Student: The target is a glycerol dehydratase reactivase beta/small subunit family protein from Oscillospiraceae: MRPVEQERPTIKVFVASGYGRPATLLMLLHGIEEESIPFQVLEEQKGDAVALAWEASHQSRLEVGLGLDHDKLALHFGKLEADHPLFVISARSPEEQVRAIGANAARLVKKLPFKPLERQEEVNR

The starting binder is a nanobody: DVQLVESGGGLVQPGGSLRLSCAASGRYIILPLMGWFRQAPGKAREFVVAINVFGRTYDAVSLEGRFTISRDNAKNTVYLQINSLRPEDTAVYYCASSVDSDSAMLDEPRGYDYWGQGTLVTVSS

Structure prediction before any mutation:
Amino acid sequence: MRPVEQERPTIKVFVASGYGRPATLLMLLHGIEEESIPFQVLEEQKGDAVALAWEASHQSRLEVGLGLDHDKLALHFGKLEADHPLFVISARSPEEQVRAIGANAARLVKKLPFKPLERQEEVNR
Amino acid sequence: DVQLVESGGGLVQPGGSLRLSCAASGRYIILPLMGWFRQAPGKAREFVVAINVFGRTYDAVSLEGRFTISRDNAKNTVYLQINSLRPEDTAVYYCASSVDSDSAMLDEPRGYDYWGQGTLVTVSS
């Protein structure tokens, strides 16, 4: 374990076992980086995106977690109920939405307004 | 788990050039930070250069730009180009990586989570 002075608070990004979309993960990480909050990536985790995001938010000293699986990307906050994440989008969402959910993780830390990000079934359809 | 494997070391003449490679394998498909350290006989391991997943580089101040790092995210591989080799560059060169995007100690060995076994570079005098 690293010394305590080496432990910067980070957004935790948990990636499911067997995850095979590195370009999607990289785009999400670009979203976090553009908002200047450090992150840690932990791969080969057990669970679906929402469960991973919730667990990540509870391991994050910033209380912010992202979860990725083959189907969904999820953003969670440590004070929310496990089945009520802040955002869930398809893992196949356009790049700007993938980048935006990453940016929103950092904006949650900074208490800034979220970039627009809606689930398909909730958007005027 | 991550395995880092260096290659490309050997015996070179002063003024020559050498390219080292470090391939990362294992469960991680994205390593946020990768870098090179070196250890000359009887000396502490010292920082050479690092590169993050976005292509930003961090150089040791004393190395006068002779060391260039690059990265191929598709292959999880980093490269170290060493130019104008000098006898004092003789050392074992170690590849290292971190799961953190912004290690406060990126220029110190304790800022890195995984290490290769090293590759020996010998510059004849």

Numbering each chain sequentially, where is the site?

Tutor: It spans the target's Phe39 to Glu44 strand, a helix from Pro22 to Glu33, and Arg2 and Arg8 near the N-terminus. The structures are computed, so every effect on binding is predicted rather than measured.

Student: Binder Ala104 in CDR3 rests against target Arg8. What does A104R do?

Tutor: It comes out far ahead in the prediction and becomes the baseline for further substitutions. Arg104 has no stable partner, but the binder shifts, bringing its Ile29 onto target Val41 and its Asp100 onto target Thr10. The benefit may be indirect.

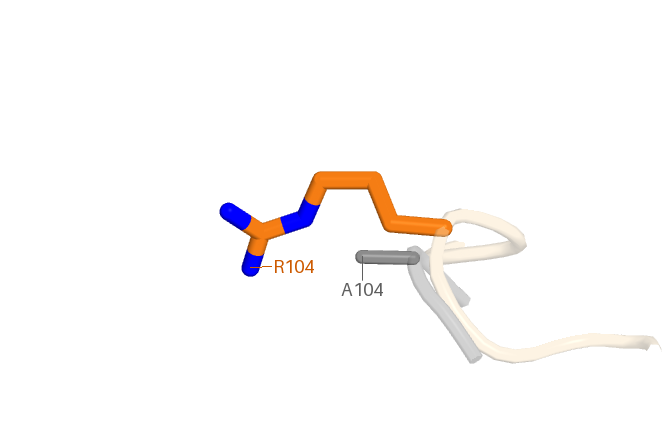
A104R, with the old side chain gray and the new orange; target residues, blue elsewhere, are too distant to draw. The close-ups each come from a single predicted structure, whose polar contacts are dashed; the discussion ignores those that don't recur across predictions.

Student: And V99L? CDR3's Val99 grazes target Arg8, Phe39 and Gln40.

Tutor: This variant falls behind in the prediction. Leucine also makes only glancing contacts, so its extra bulk apparently buys nothing.

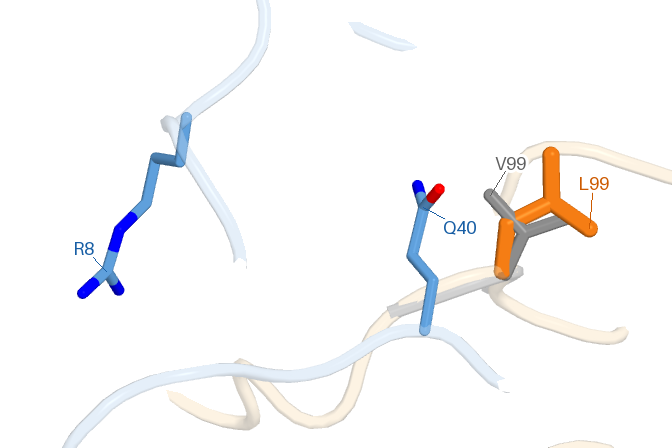
V99L beside target Arg8 and Gln40.

Student: In CDR1, Ile29 touches target Val15 and Val41, and Pro32 touches target Phe39. What about I29V+P32Y?

Tutor: The prediction puts it far behind, with no reliable placement of the binder. Either shortening the isoleucine or replacing the rigid proline could be responsible.

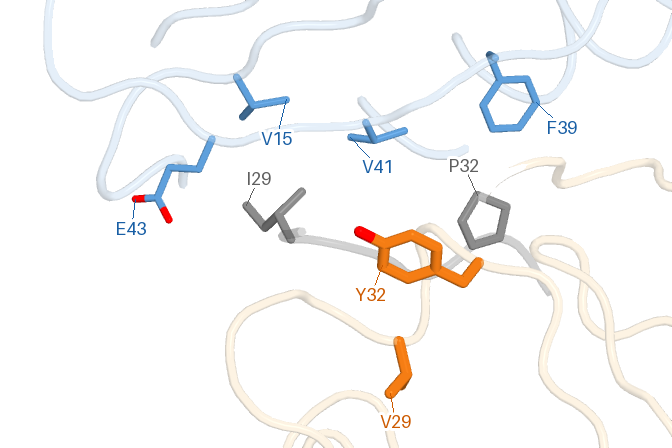
I29V+P32Y overlaid on the baseline pose, with target Val15, Phe39, Val41 and Glu43.

Student: CDR2's Phe54 covers target Leu26, Leu29, His30 and Glu33. How does F54V fare?

Tutor: It comes out behind. Valine reaches only His30 and Glu33, suggesting that covering the helix's hydrophobic leucines matters.

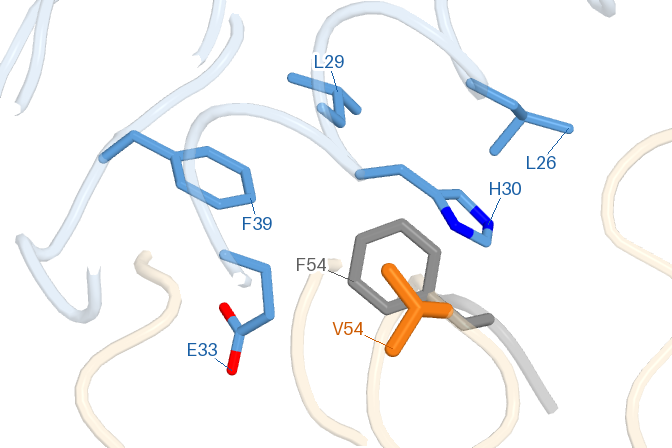
F54V with target Leu26, Leu29, His30 and Glu33.

Student: What of Y112E? CDR3's Tyr112 shares a backbone hydrogen bond with target Arg2.

Tutor: It lands far behind in the prediction. Glu112 holds no lasting contact, and the binder shifts. Tyrosine may help position that backbone.

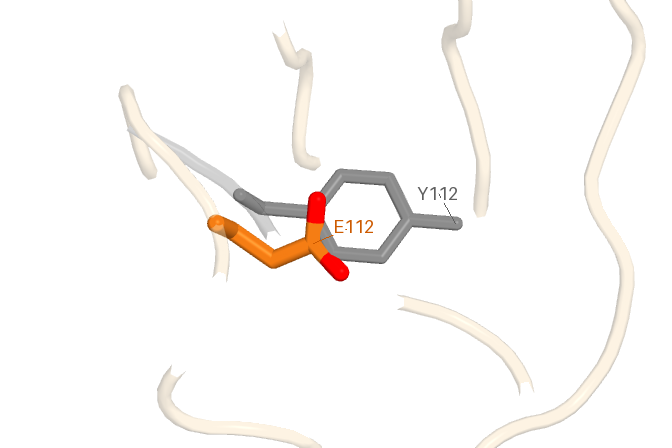
Y112E, with no target residue near enough to draw.

Student: Y58H+S98R changes CDR2's Tyr58, which lacks a steady contact, and CDR3's Ser98, which hydrogen-bonds to target Arg2. What happens?

Tutor: The pair comes out ahead in the prediction and is the new baseline. His58 remains unengaged, while Arg98 lies against target Arg2 despite their like charges. Packing may outweigh repulsion, but neither substitution is tested alone.

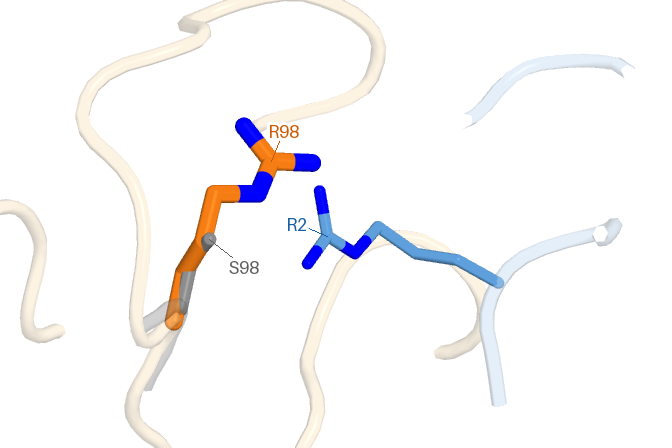
S98R beside target Arg2.

Student: And I30V+R98Q? CDR1's Ile30 brushes target Leu29 and Val41, and binder Arg98 has that Arg2 contact.

Tutor: This one is predicted far behind. Val30 settles against target Val41, but Gln98 loses Arg2, which may account for some of the cost.

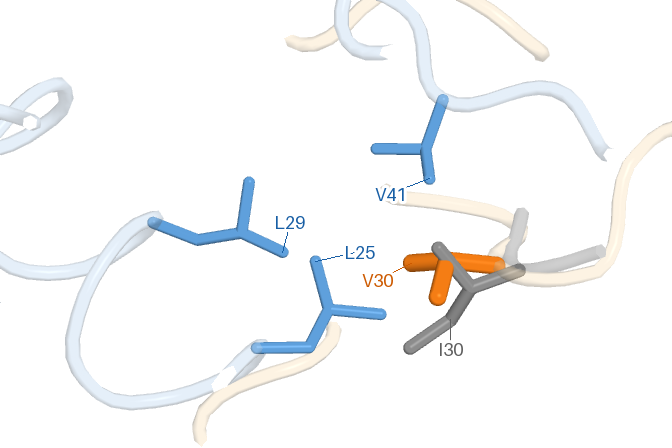
I30V with target Leu25, Leu29 and Val41.

Student: In this baseline, binder Arg104 touches target Arg8 and hydrogen-bonds to target Gln6's backbone. What if R98S+R104G replaces both it and the arginine against Arg2?

Tutor: The variant comes out far behind. Ser98 regains its hydrogen bond to Arg2, while Gly104 only skims Arg8. Lost packing or a floppier loop could explain it.

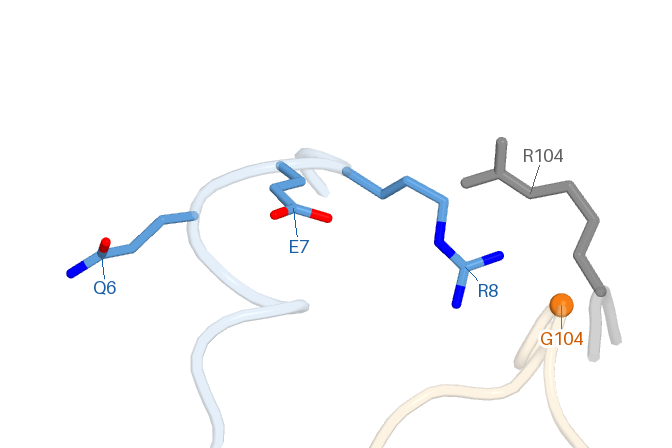
R104G with target Gln6, Glu7 and Arg8.

Student: What about I30Y+L33F in CDR1? Ile30 has only those light contacts with target Leu29 and Val41, and binder Leu33 has no steady ones.

Tutor: In the prediction it moves ahead, becoming the baseline. Tyr30 lies across target Pro22, Leu25, Leu26 and Val41, while Phe33 finds no partner. The tyrosine ring plausibly fills a hydrophobic patch between helix and strand, though Phe33 could contribute indirectly.

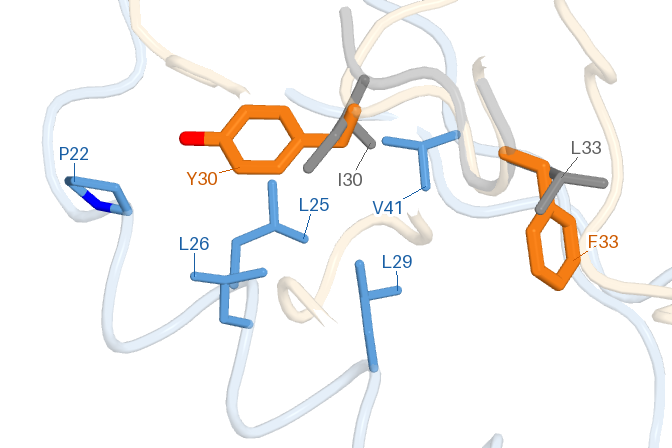
I30Y+L33F with target Pro22, Leu25, Leu26 and Val41.

Student: Binder Val99 grazes target Phe39 and Gln40, while binder Ser101 sits against Phe39 and hydrogen-bonds twice to its backbone. How does V99N+S101K do?

Tutor: It drops far behind in the prediction. Asn99 touches target Gln40, and Lys101 touches target Glu33 and Phe39, but both hydrogen bonds vanish. Their loss is a likely cause.

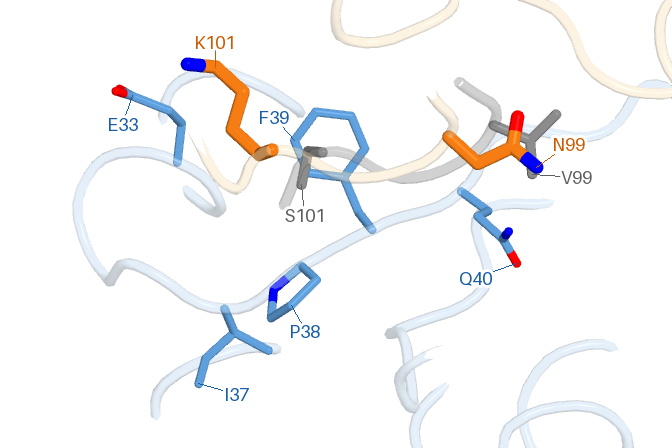
V99N+S101K with target Glu33, Phe39 and Gln40.

Student: Binder Ile29 now contacts target Val15 and Val41 through Glu43, pairing backbones with Val41. What about I29M+V99F, which also changes the lightly engaged Val99?

Tutor: That comes out far behind. Phe99 reaches target Gln40 and Leu42, but Met29 merely brushes target Glu43, and neighboring CDR1 contacts disappear. Branched isoleucine may seat the loop better than flexible methionine, though Phe99 could also interfere.

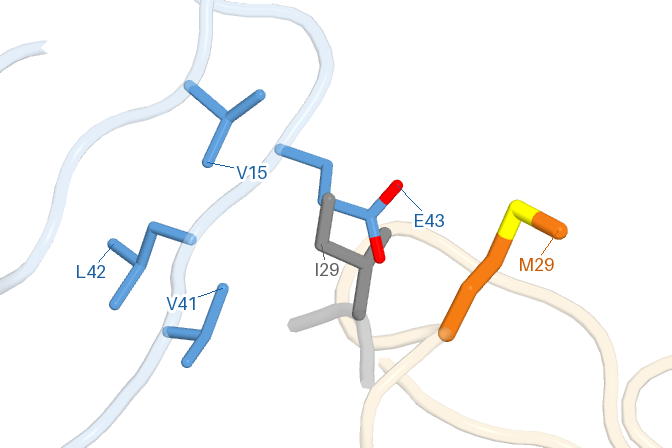
I29M with target Val15, Val41, Leu42 and Glu43.

Student: And Y30R, replacing the ring on target Pro22, Leu25, Leu26 and Val41?

Tutor: The prediction leaves it far behind. Arg30 keeps Leu25 and engages target Glu43, but binder Ile29 loses its backbone bond to Val41. A charged side chain seems ill suited to this hydrophobic patch.

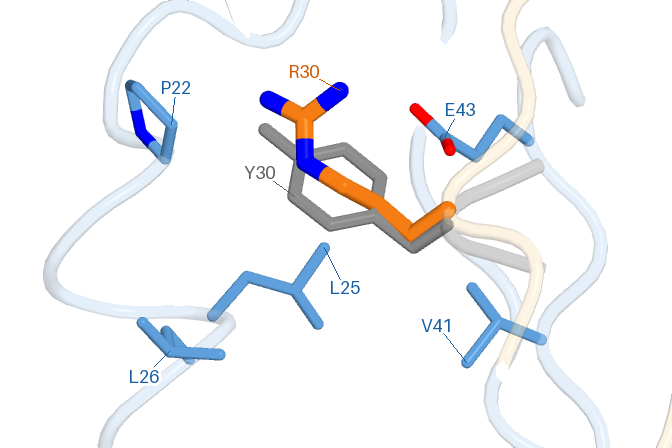
Y30R with target Pro22, Leu25, Leu26, Val41 and Glu43.

Student: CDR2's Val53 just reaches target Leu26, Leu29 and Phe39. What does V53I do?

Tutor: It comes out behind. Ile53 presses on both leucines, yet binder Ile29 loses target Val15 and its backbone bond to target Val41. Extra bulk against the helix may pull CDR1 from the strand.

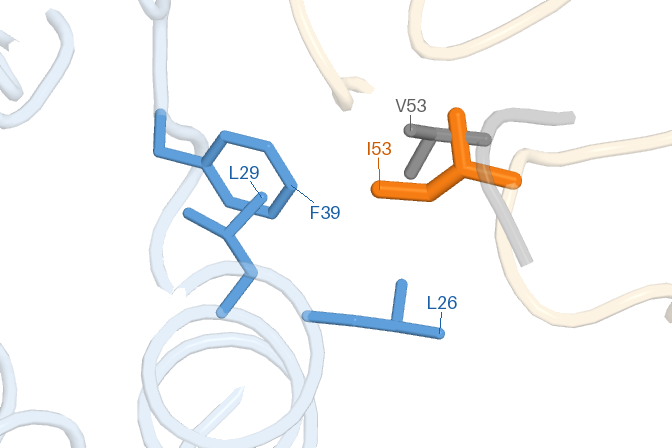
V53I with target Leu26, Leu29 and Phe39.

Student: Binder Ser101 bonds to target Phe39, and binder Asp102 forms a salt bridge with target Arg8. How about S101F+D102Q?

Tutor: Far behind, in the prediction. Phe101 touches target Glu33 and Phe39 without the hydrogen bonds, and Gln102 only grazes target Ser36. Either lost polar anchor could matter.

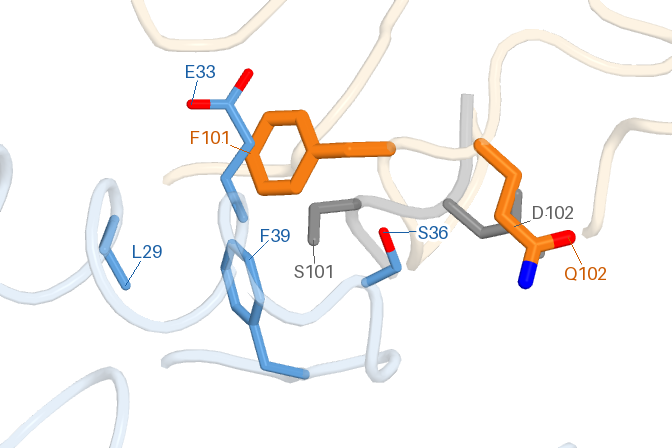
S101F+D102Q with target Glu33, Ser36 and Phe39.

Student: What happens with F54G, at the ring covering target Leu26, Leu29, His30 and Glu33?

Tutor: It comes out far behind. Glycine retains just a faint contact with His30. As with valine, uncovering the helix is the probable cost.

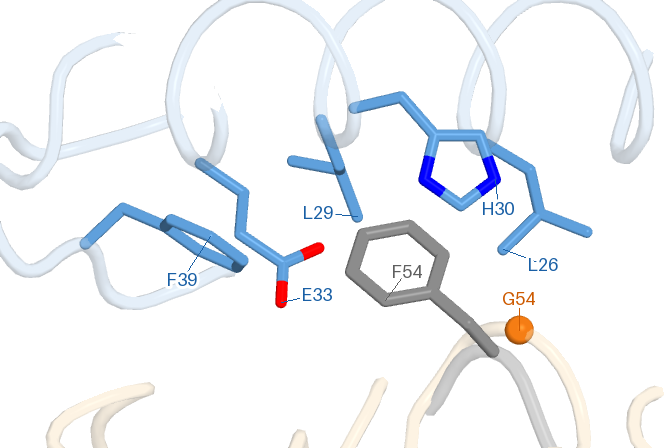
F54G with target Leu26, Leu29, His30 and Glu33.

Student: And Y30W, where tyrosine meets target Pro22, Leu25, Leu26 and Val41?

Tutor: It comes out about level in the prediction, so the baseline keeps tyrosine. Tryptophan retains all but Val41, suggesting that either ring suits the patch.

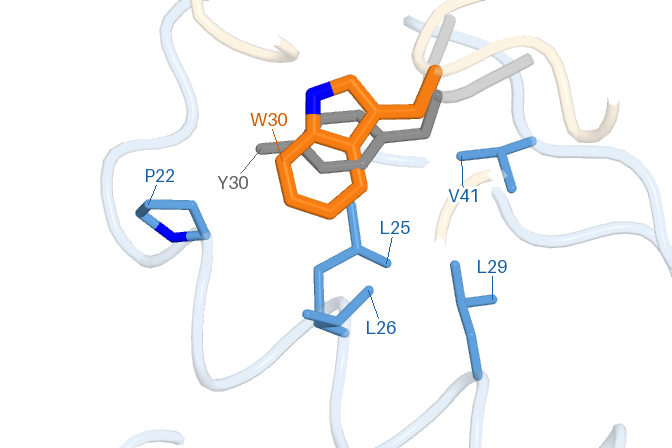
Y30W with target Pro22, Leu25, Leu26 and Val41.

Student: Which design is best overall?

Tutor: The one carrying I30Y+L33F+Y58H+S98R+A104R, far ahead of the start in the prediction and with a confidently modeled interface: DVQLVESGGGLVQPGGSLRLSCAASGRYIYLPFMGWFRQAPGKAREFVVAINVFGRTHDAVSLEGRFTISRDNAKNTVYLQINSLRPEDTAVYYCASRVDSDSRMLDEPRGYDYWGQGTLVTVSS

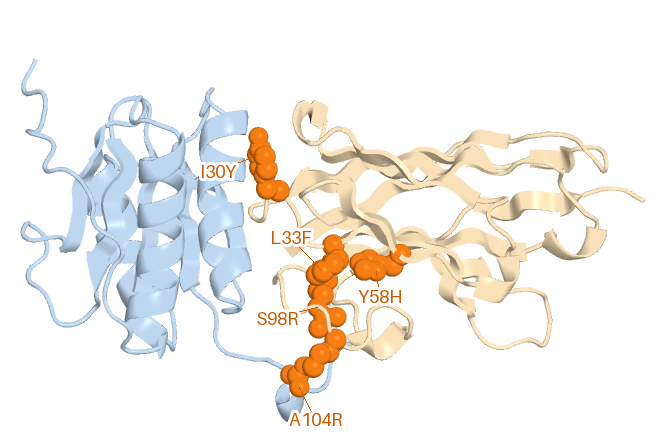
The final complex, target pale blue and binder pale orange, with substituted side chains as orange spheres.

Student: So what does this target want from a binder?

Tutor: The predictions favor aromatic rings at binder positions 30 and 54 over the target helix, with Ile29 and a small Ser101 hydrogen-bonding along the target strand. They favor keeping binder Asp102 against target Arg8, and the best design also pairs its Asp100 and Asp113 with target Arg2. Binder Arg98, Arg104 and Tyr112 appear worth retaining, though contacts explain them less well.

Avoid shrinking binder position 54, putting arginine at 30, or enlarging Val53 or Val99. Be wary of bulk at 101, although that evidence comes from paired substitutions. In these models, new side-chain contacts do not make up for losing the backbone bonds to target Phe39 and Val41.